User: The target is Activator of Hsp90 ATPase homologue 1/2-like C-terminal domain-containing protein.

Target sequence: MTDIEIDQFIAREPAAVWRALTEPELLARWWATGDIKPVVGHRFTLDMGSWGQQPCEVLEVEEGRLLSFTFAEGSLDTTITWRLEPEGAGTRLFLRHAGFAADSPALKGMGNGWPALIRRIEPALA

Starting nanobody, numbered sequentially: QVQLVESGGRLVQTGGSLRLSCAASGDISSIFIQGWFRQAPGKEREFVAAITVDKGRTYYADSVAGRFTISRDNAKNTVALQMNSLKPEDTAIYYCAAKEDLLSDGEGEYWGQGTQVTVSS

A model of the two together, with the target as the first chain:
Amino acid sequence: MTDIEIDQFIAREPAAVWRALTEPELLARWWATGDIKPVVGHRFTLDMGSWGQQPCEVLEVEEGRLLSFTFAEGSLDTTITWRLEPEGAGTRLFLRHAGFAADSPALKGMGNGWPALIRRIEPALA
Amino acid sequence: QVQLVESGGRLVQTGGSLRLSCAASGDISSIFIQGWFRQAPGKEREFVAAITVDKGRTYYADSVAGRFTISRDNAKNTVALQMNSLKPEDTAIYYCAAKEDLLSDGEGEYWGQGTQVTVSS
Repeated sequence: MTDIEIDQFIAREPAAVWRALTEPELLARWWATGDIKPVVGHRFTLDMGSWGQQPCEVLEVEEGRLLSFTFAEGSLDTTITWRLEPEGAGTRLFLRHAGFAADSPALKGMGNGWPALIRRIEPALA
Repeated sequence: QVQLVESGGRLVQTGGSLRLSCAASGDISSIFIQGWFRQAPGKEREFVAAITVDKGRTYYADSVAGRFTISRDNAKNTVALQMNSLKPEDTAIYYCAAKEDLLSDGEGEYWGQGTQVTVSS
């Protein structure tokens, strides 16, 4: 397996979850500081604290539904894709983090890290 | 569980060179990136250099770029920091660190106990 695929229900409307993925102030509450914008071709960095900034570039945007960007060009060379679907009064959030080499230790490490991080989104929207 | 052990810190003169080493042991199968941080008295710990395990890509803080070189010996699971043209400002405790992912601090992050580097005038 060279991809990480996770989905999780978030008890917040899709518009709120979209803001958590696309607005820097909200992103910083659950993940990282960075000048993210939902604009194809926008280049930005995500500040991972102790380990510094990771370069990113937005690849695809469907407002309120899908955001895809490259992550860690030059080190991981992977792609992160977020997709949102309404589920009741809340949101089903899908993550695909793709492009890992099959034997990369990063595939295991990132796969271990994502579930706990995603669980921080709902509290961040309070 | 991952253990990191630094060695090589000592007193050196301004303009001198020093090589630090860090040995990693335990369950290192998910370690993606290894690096060096330092903390001078009265200052916050700061990033110095890092190297990825799979591709060997290197990263340096601006304050050490061109003077320090990080390297990794895959066969021995060791990371080294070659420090040249040392300045008094490089005086600090140097910590080896390793991380499983690039997504969050804390979990999957491992630290050595540190080795003292002192650069005299």

Advisor: The structures and binding changes here are computational predictions, not measurements.

User: Should the R57S+D101T mutant be considered a downgrade from the starting nanobody?

Advisor: No, it is predicted to be a lateral move. In CDR2, serine loses arginine's hydrogen bond to the target's G74 backbone, while in CDR3, threonine rests against target M110 as aspartate does. The starting nanobody remains the working design.

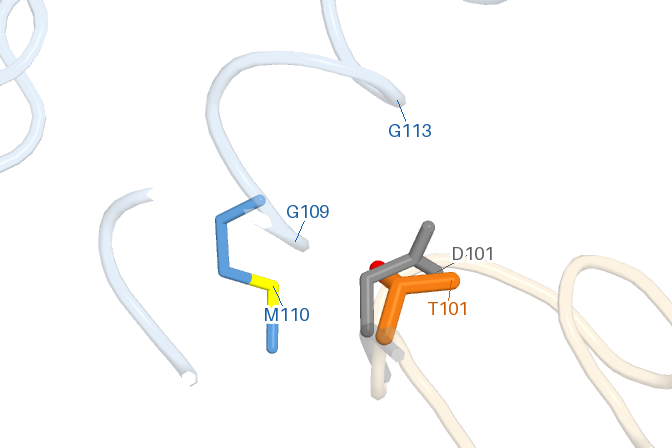
D101T is shown near target G109, M110 and G113, with the old side chain gray, the new one orange and target residues blue. The close-ups each come from a single predicted structure, whose polar contacts are dashed; the text goes by what most predictions agree on, which may be fewer bonds.

User: Should I expect F32A to boost binding?

Advisor: Yes, a boost is predicted. This CDR1 phenylalanine contacts target S75, L76 and A106, whereas alanine keeps only A106. Some contacts elsewhere go, but binder D54 gains a hydrogen bond to that residue's backbone, so less bulk may let neighboring loops settle. This becomes the working design.

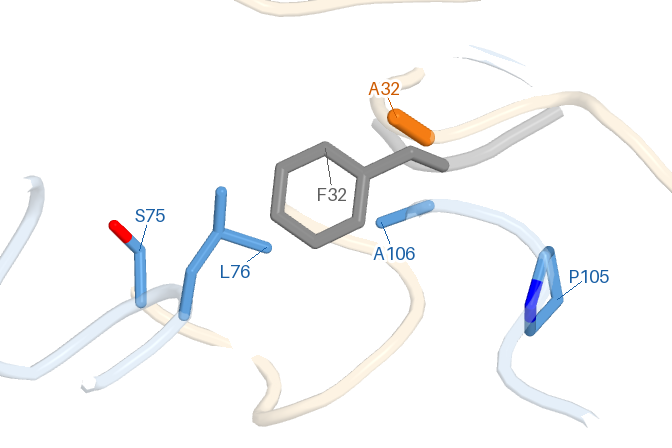
F32A is shown with target S75, L76, P105 and A106.

User: Is the nanobody a worse binder after D101Y?

Advisor: Yes, it is predicted to bind worse. Tyrosine reaches beyond target M110 to L76 and A106, but the nanobody shifts and CDR1 loses its hold on target K108 and A106. The ring may be too bulky here.

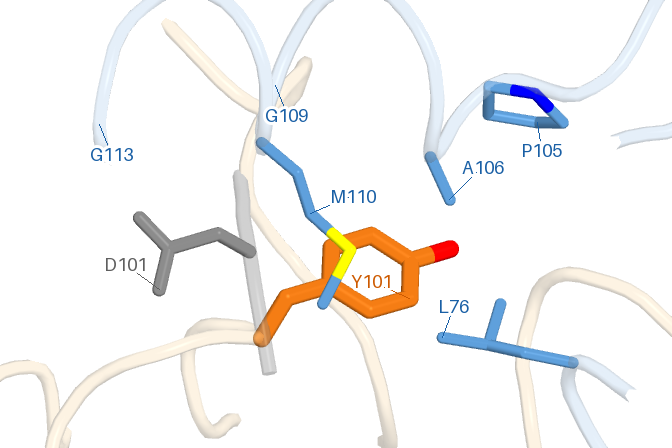
D101Y is shown with target L76, A106 and M110.

User: True or false: V53K+L102R+D105S binds about as well as the working design.

Advisor: False; predicted binding is far worse. Beforehand, V53 in CDR2 meets target P105, L102 in CDR3 meets target L76 and M110, and binder D105 makes little contact. The mutant cannot be placed reliably, though putting charges on nonpolar surfaces is a plausible cause.

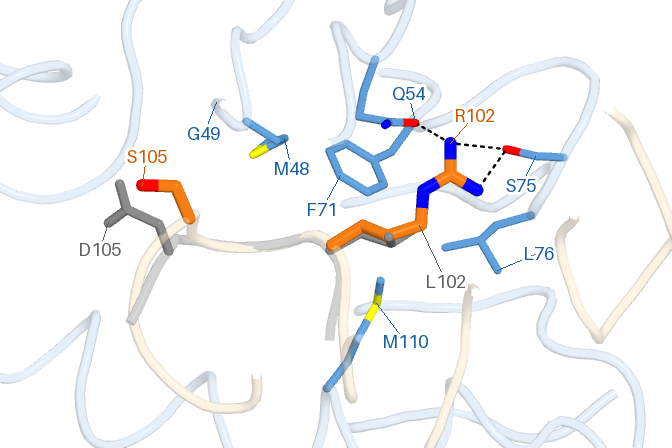
L102R+D105S is shown with target M48, G49, L76 and M110.

User: What does G35Q+D54E+S104W do to affinity?

Advisor: It sharply lowers predicted affinity. Binder D54 hydrogen-bonds to target S104 and A106, while the binder's G35 (CDR1) and S104 (CDR3) graze target W51 and M48, respectively. All three grow, which may cause crowding, but no dependable structure emerges to confirm that.

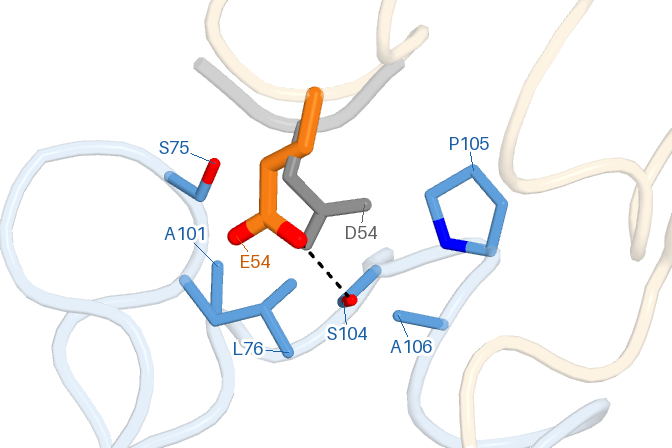
D54E is shown with target S104, P105 and A106.

User: Would S30K+L102I count as a downgrade?

Advisor: Yes, a predicted downgrade. In CDR1, lysine gives up serine's contact with target K108, perhaps through charge repulsion. Isoleucine keeps target L76 and M110 and adds Q54 and F71, but binder D54 loses its bond to target A106.

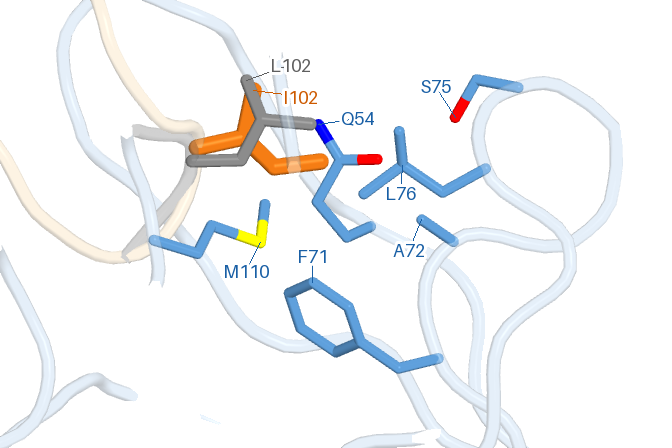
L102I is shown with target Q54, F71, L76 and M110.

User: Is T52S+D54A likely to strengthen binding?

Advisor: No, expect a decline. Within CDR2, serine preserves threonine's contact with target S75, but alanine cannot make aspartate's hydrogen bonds to target S104 and A106. That loss is the likelier cause, although the mutations are not separated.

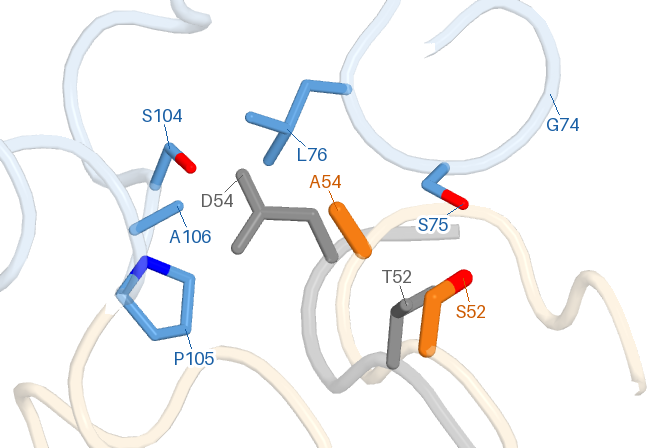
T52S+D54A is shown with target S75, S104 and A106.

User: Does I33D+A97R+E107Y bind worse than the working design?

Advisor: Yes, far worse in the prediction, with no trustworthy placement. I33 in CDR1 and A97 in CDR3 normally lie against target W51, while binder E107 only skims target A116. Charges probably suit that tryptophan's surroundings poorly.

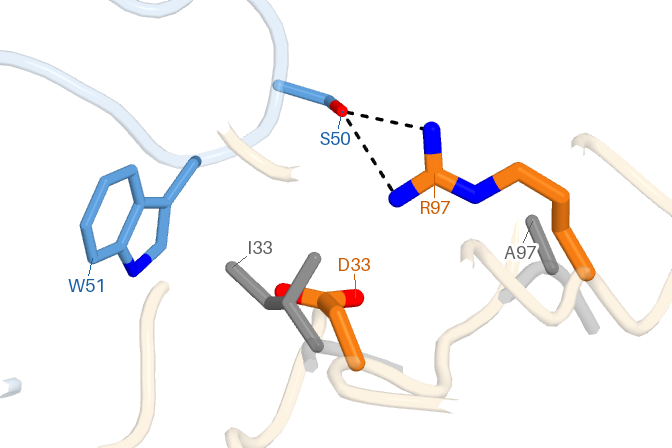
I33D+A97R is shown with target S50 and W51.

User: True or false: Y59L+E107R leaves binding about equal.

Advisor: False; predicted binding is far better. In CDR2, leucine drops tyrosine's hydrogen bond to target S75. In CDR3, arginine brushes target N112 and G113 instead of A116. Binder K55 trades its salt bridge with target D77 for a bond to the L76 backbone, and binder D54 settles against target A101 and A106. These contacts do not readily explain so large a gain. This becomes the working design.

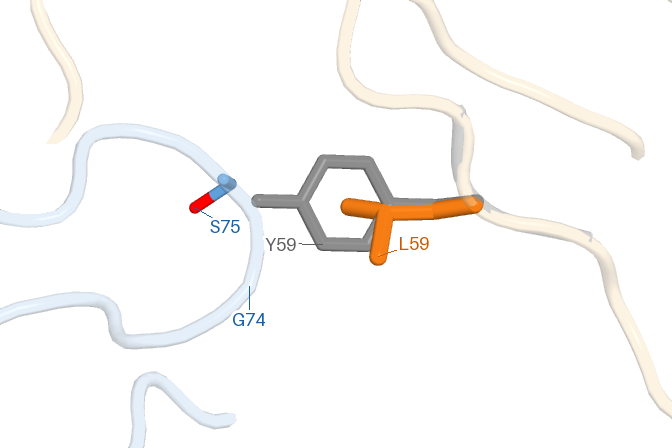
Y59L is shown with target G74 and S75, the old binder overlaid on the new pose.

User: How does K55R+D101S+R107E affect affinity?

Advisor: Computed affinity falls steeply. K55 in CDR2 bonds to the backbones of target L76, D77 and G99, while arginine keeps only G99, suggesting lysine fits better. Binder S101 still meets target M110, but E107 finds no lasting partner.

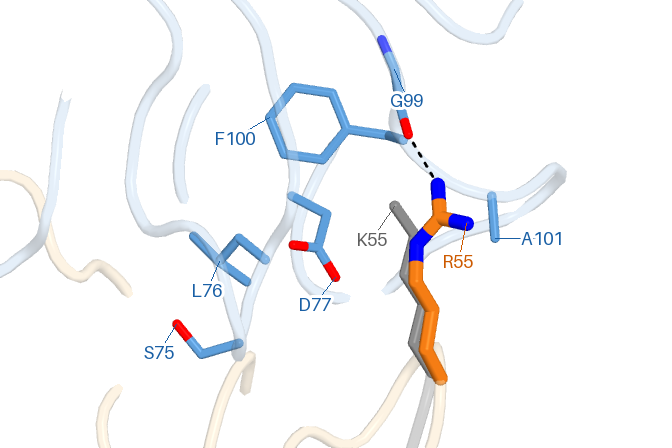
K55R is shown with target L76, D77 and G99.

User: Is R107E alone a downgrade?

Advisor: Yes, a downgrade is predicted. Glutamate loses arginine's light contact with target N112 and G113. This isolates position 107 and suggests arginine supplies part of the earlier gain, though such faint contacts leave the reason unclear.

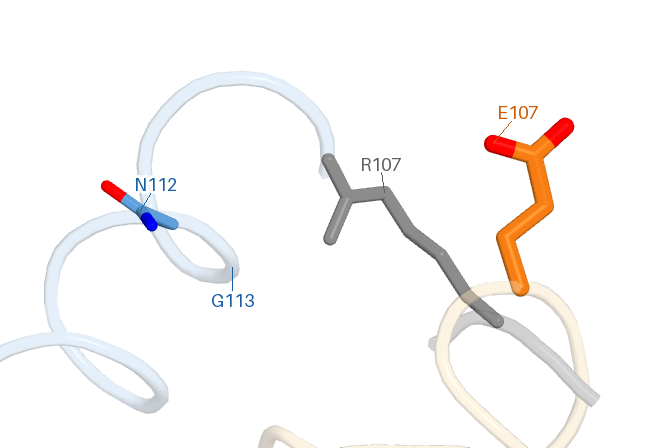
R107E is shown with target N112 and G113.

User: Should I expect a boost from R57G?

Advisor: No, expect a decline. In the working design, R57 now lies along target G74 and S75 and forms a salt bridge with D77. Glycine loses the bridge and most of that packing, which new hydrogen bonds elsewhere apparently cannot offset.

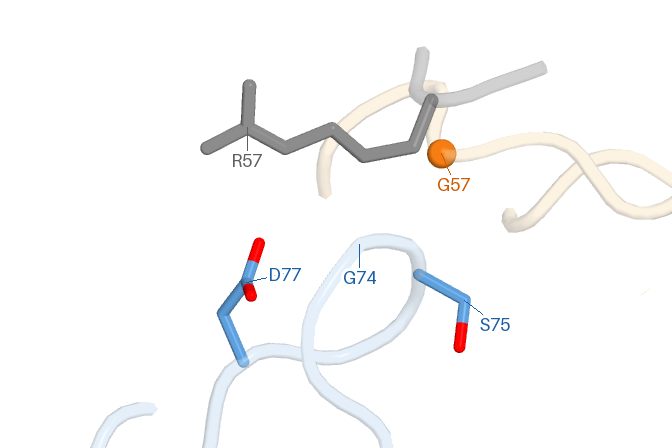
R57G is shown with target G74, S75 and D77.

User: Is binding worse after R57K?

Advisor: No, it is modelled as about the same. Lysine preserves both the packing and the bridge to target D77, so either positive side chain seems adequate. The working design keeps arginine.

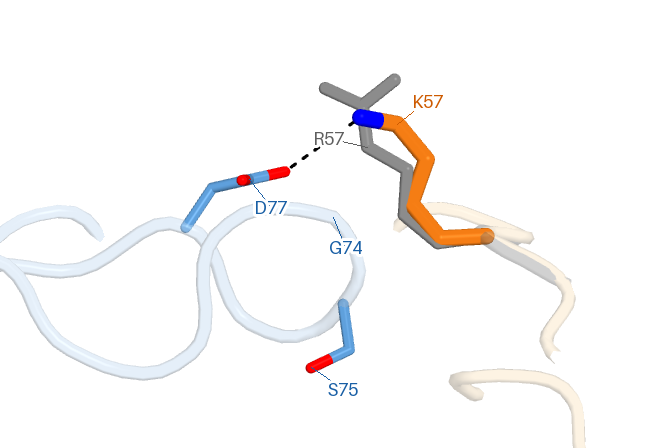
R57K is shown with target G74, S75 and D77.

User: True or false: G35T+R57T+D101G and the working design bind about equally.

Advisor: False; the mutant is predicted to bind far worse. It adds bulk near target W51 and removes the side chains that meet target D77 and M110. Its binding position is uncertain, so the blame cannot be assigned.

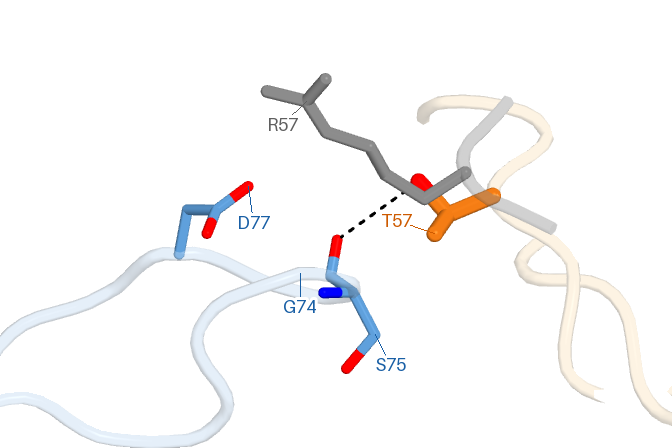
R57T is shown with target G74, S75 and D77.

User: What does S104I+R107E do to affinity?

Advisor: It lowers predicted affinity. Isoleucine packs against target L117, where serine only grazes M48, and glutamate leaves target N112 and G113 for a salt bridge with R120. These favorable-looking contacts do not explain the decline, but it matches R107E alone.

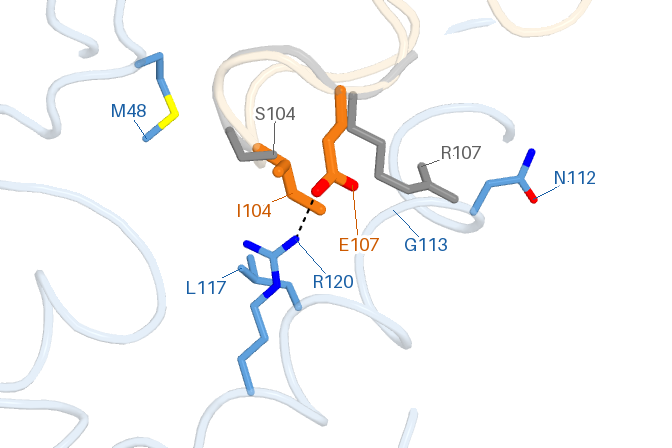
S104I+R107E is shown with target M48, N112, L117 and R120.

User: Should I28L+L59Y+S104I be considered a downgrade?

Advisor: No, a predicted upgrade. Replacing the loosely touching L59, tyrosine hydrogen-bonds to target Q54 and the W51 backbone and rests on S75. Binder I104 again gains a nonpolar contact with target L117, while CDR1 position 28 stays marginal beside target P105. Tyrosine and isoleucine plausibly both help, but neither is isolated. This becomes the working design.

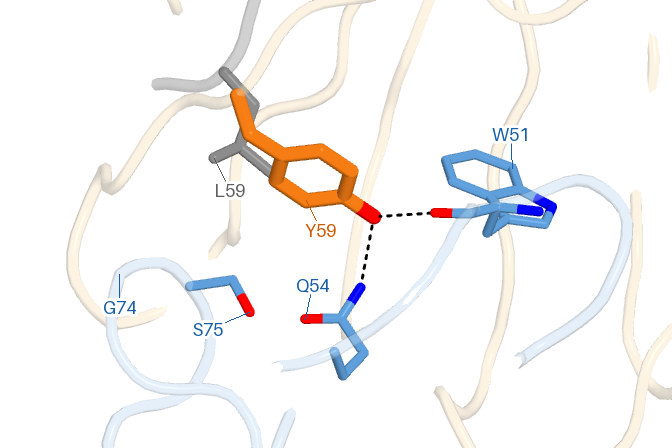
L59Y is shown with target W51, Q54 and S75.

User: Would you expect I31T+Y59S+D105F to improve binding?

Advisor: No, expect a large decline. Serine loses all those tyrosine contacts. In CDR3, phenylalanine lies on target D47, M48 and G49 but forfeits aspartate's hydrogen bonds to S50. In CDR1, threonine gains target G109. The lost hydrogen bonds probably outweigh the added packing.

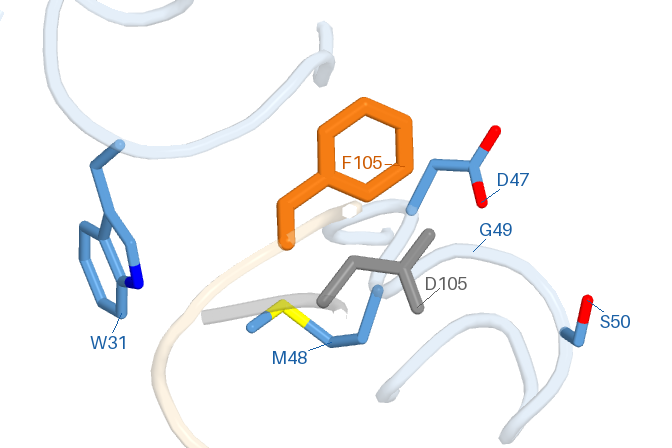
D105F is shown with target D47, M48, G49 and S50.

User: Does I31L+G35I make a worse binder?

Advisor: Yes, a far worse one, as modelled. Both CDR1 positions touch the target only lightly before and after, but the binder's framework F37 and CDR2 A50 lose contact with target W51. Bulk at position 35 may dislodge that tryptophan.

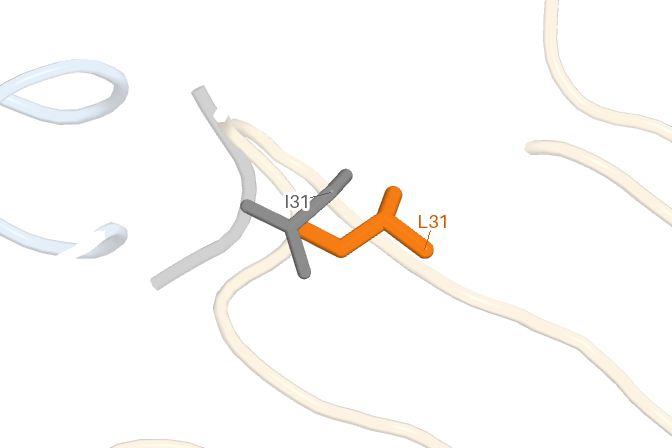
I31L is shown with no target residue close enough to draw.

User: Which design is best overall?

Advisor: The working design carrying I28L+F32A+S104I+E107R, which has a confidently modelled interface and is predicted to bind far better than the start.

Its sequence: QVQLVESGGRLVQTGGSLRLSCAASGDLSSIAIQGWFRQAPGKEREFVAAITVDKGRTYYADSVAGRFTISRDNAKNTVALQMNSLKPEDTAIYYCAAKEDLLIDGRGEYWGQGTQVTVSS

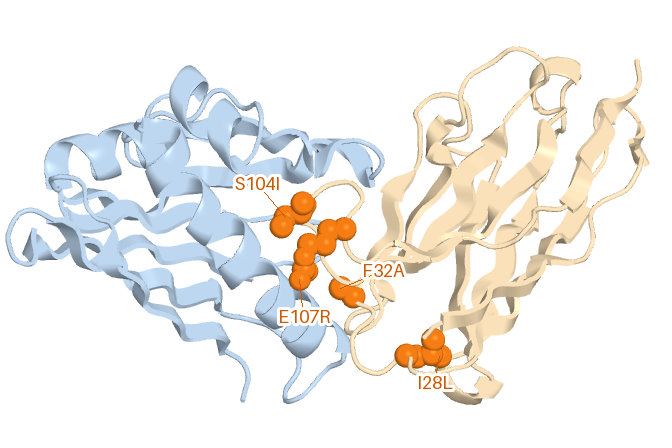
The whole final complex is shown with the target pale blue, the binder pale orange and side chains that differ from the start as orange spheres.

User: What does this target want from a binder?

Advisor: The predictions favor a largely nonpolar cradle for target W51, formed by binder I33, F37, A50 and A97, with G35 apparently leaving room. They also favor aliphatic side chains at binder positions 102 to 104, covering target L76, M110, W114 and L117.

Around that core, they favor hydrogen bonding from binder D54, K55, Y59 and D105, and arginine or lysine at 57 opposite target D77. On the binder, alanine is preferred to phenylalanine at 32, and arginine to glutamate at 107.

They argue against tyrosine at 101 and glycine at 57. Enlarging position 35 and putting charges into the nonpolar contacts also look unfavorable, though that evidence comes only from combined mutations.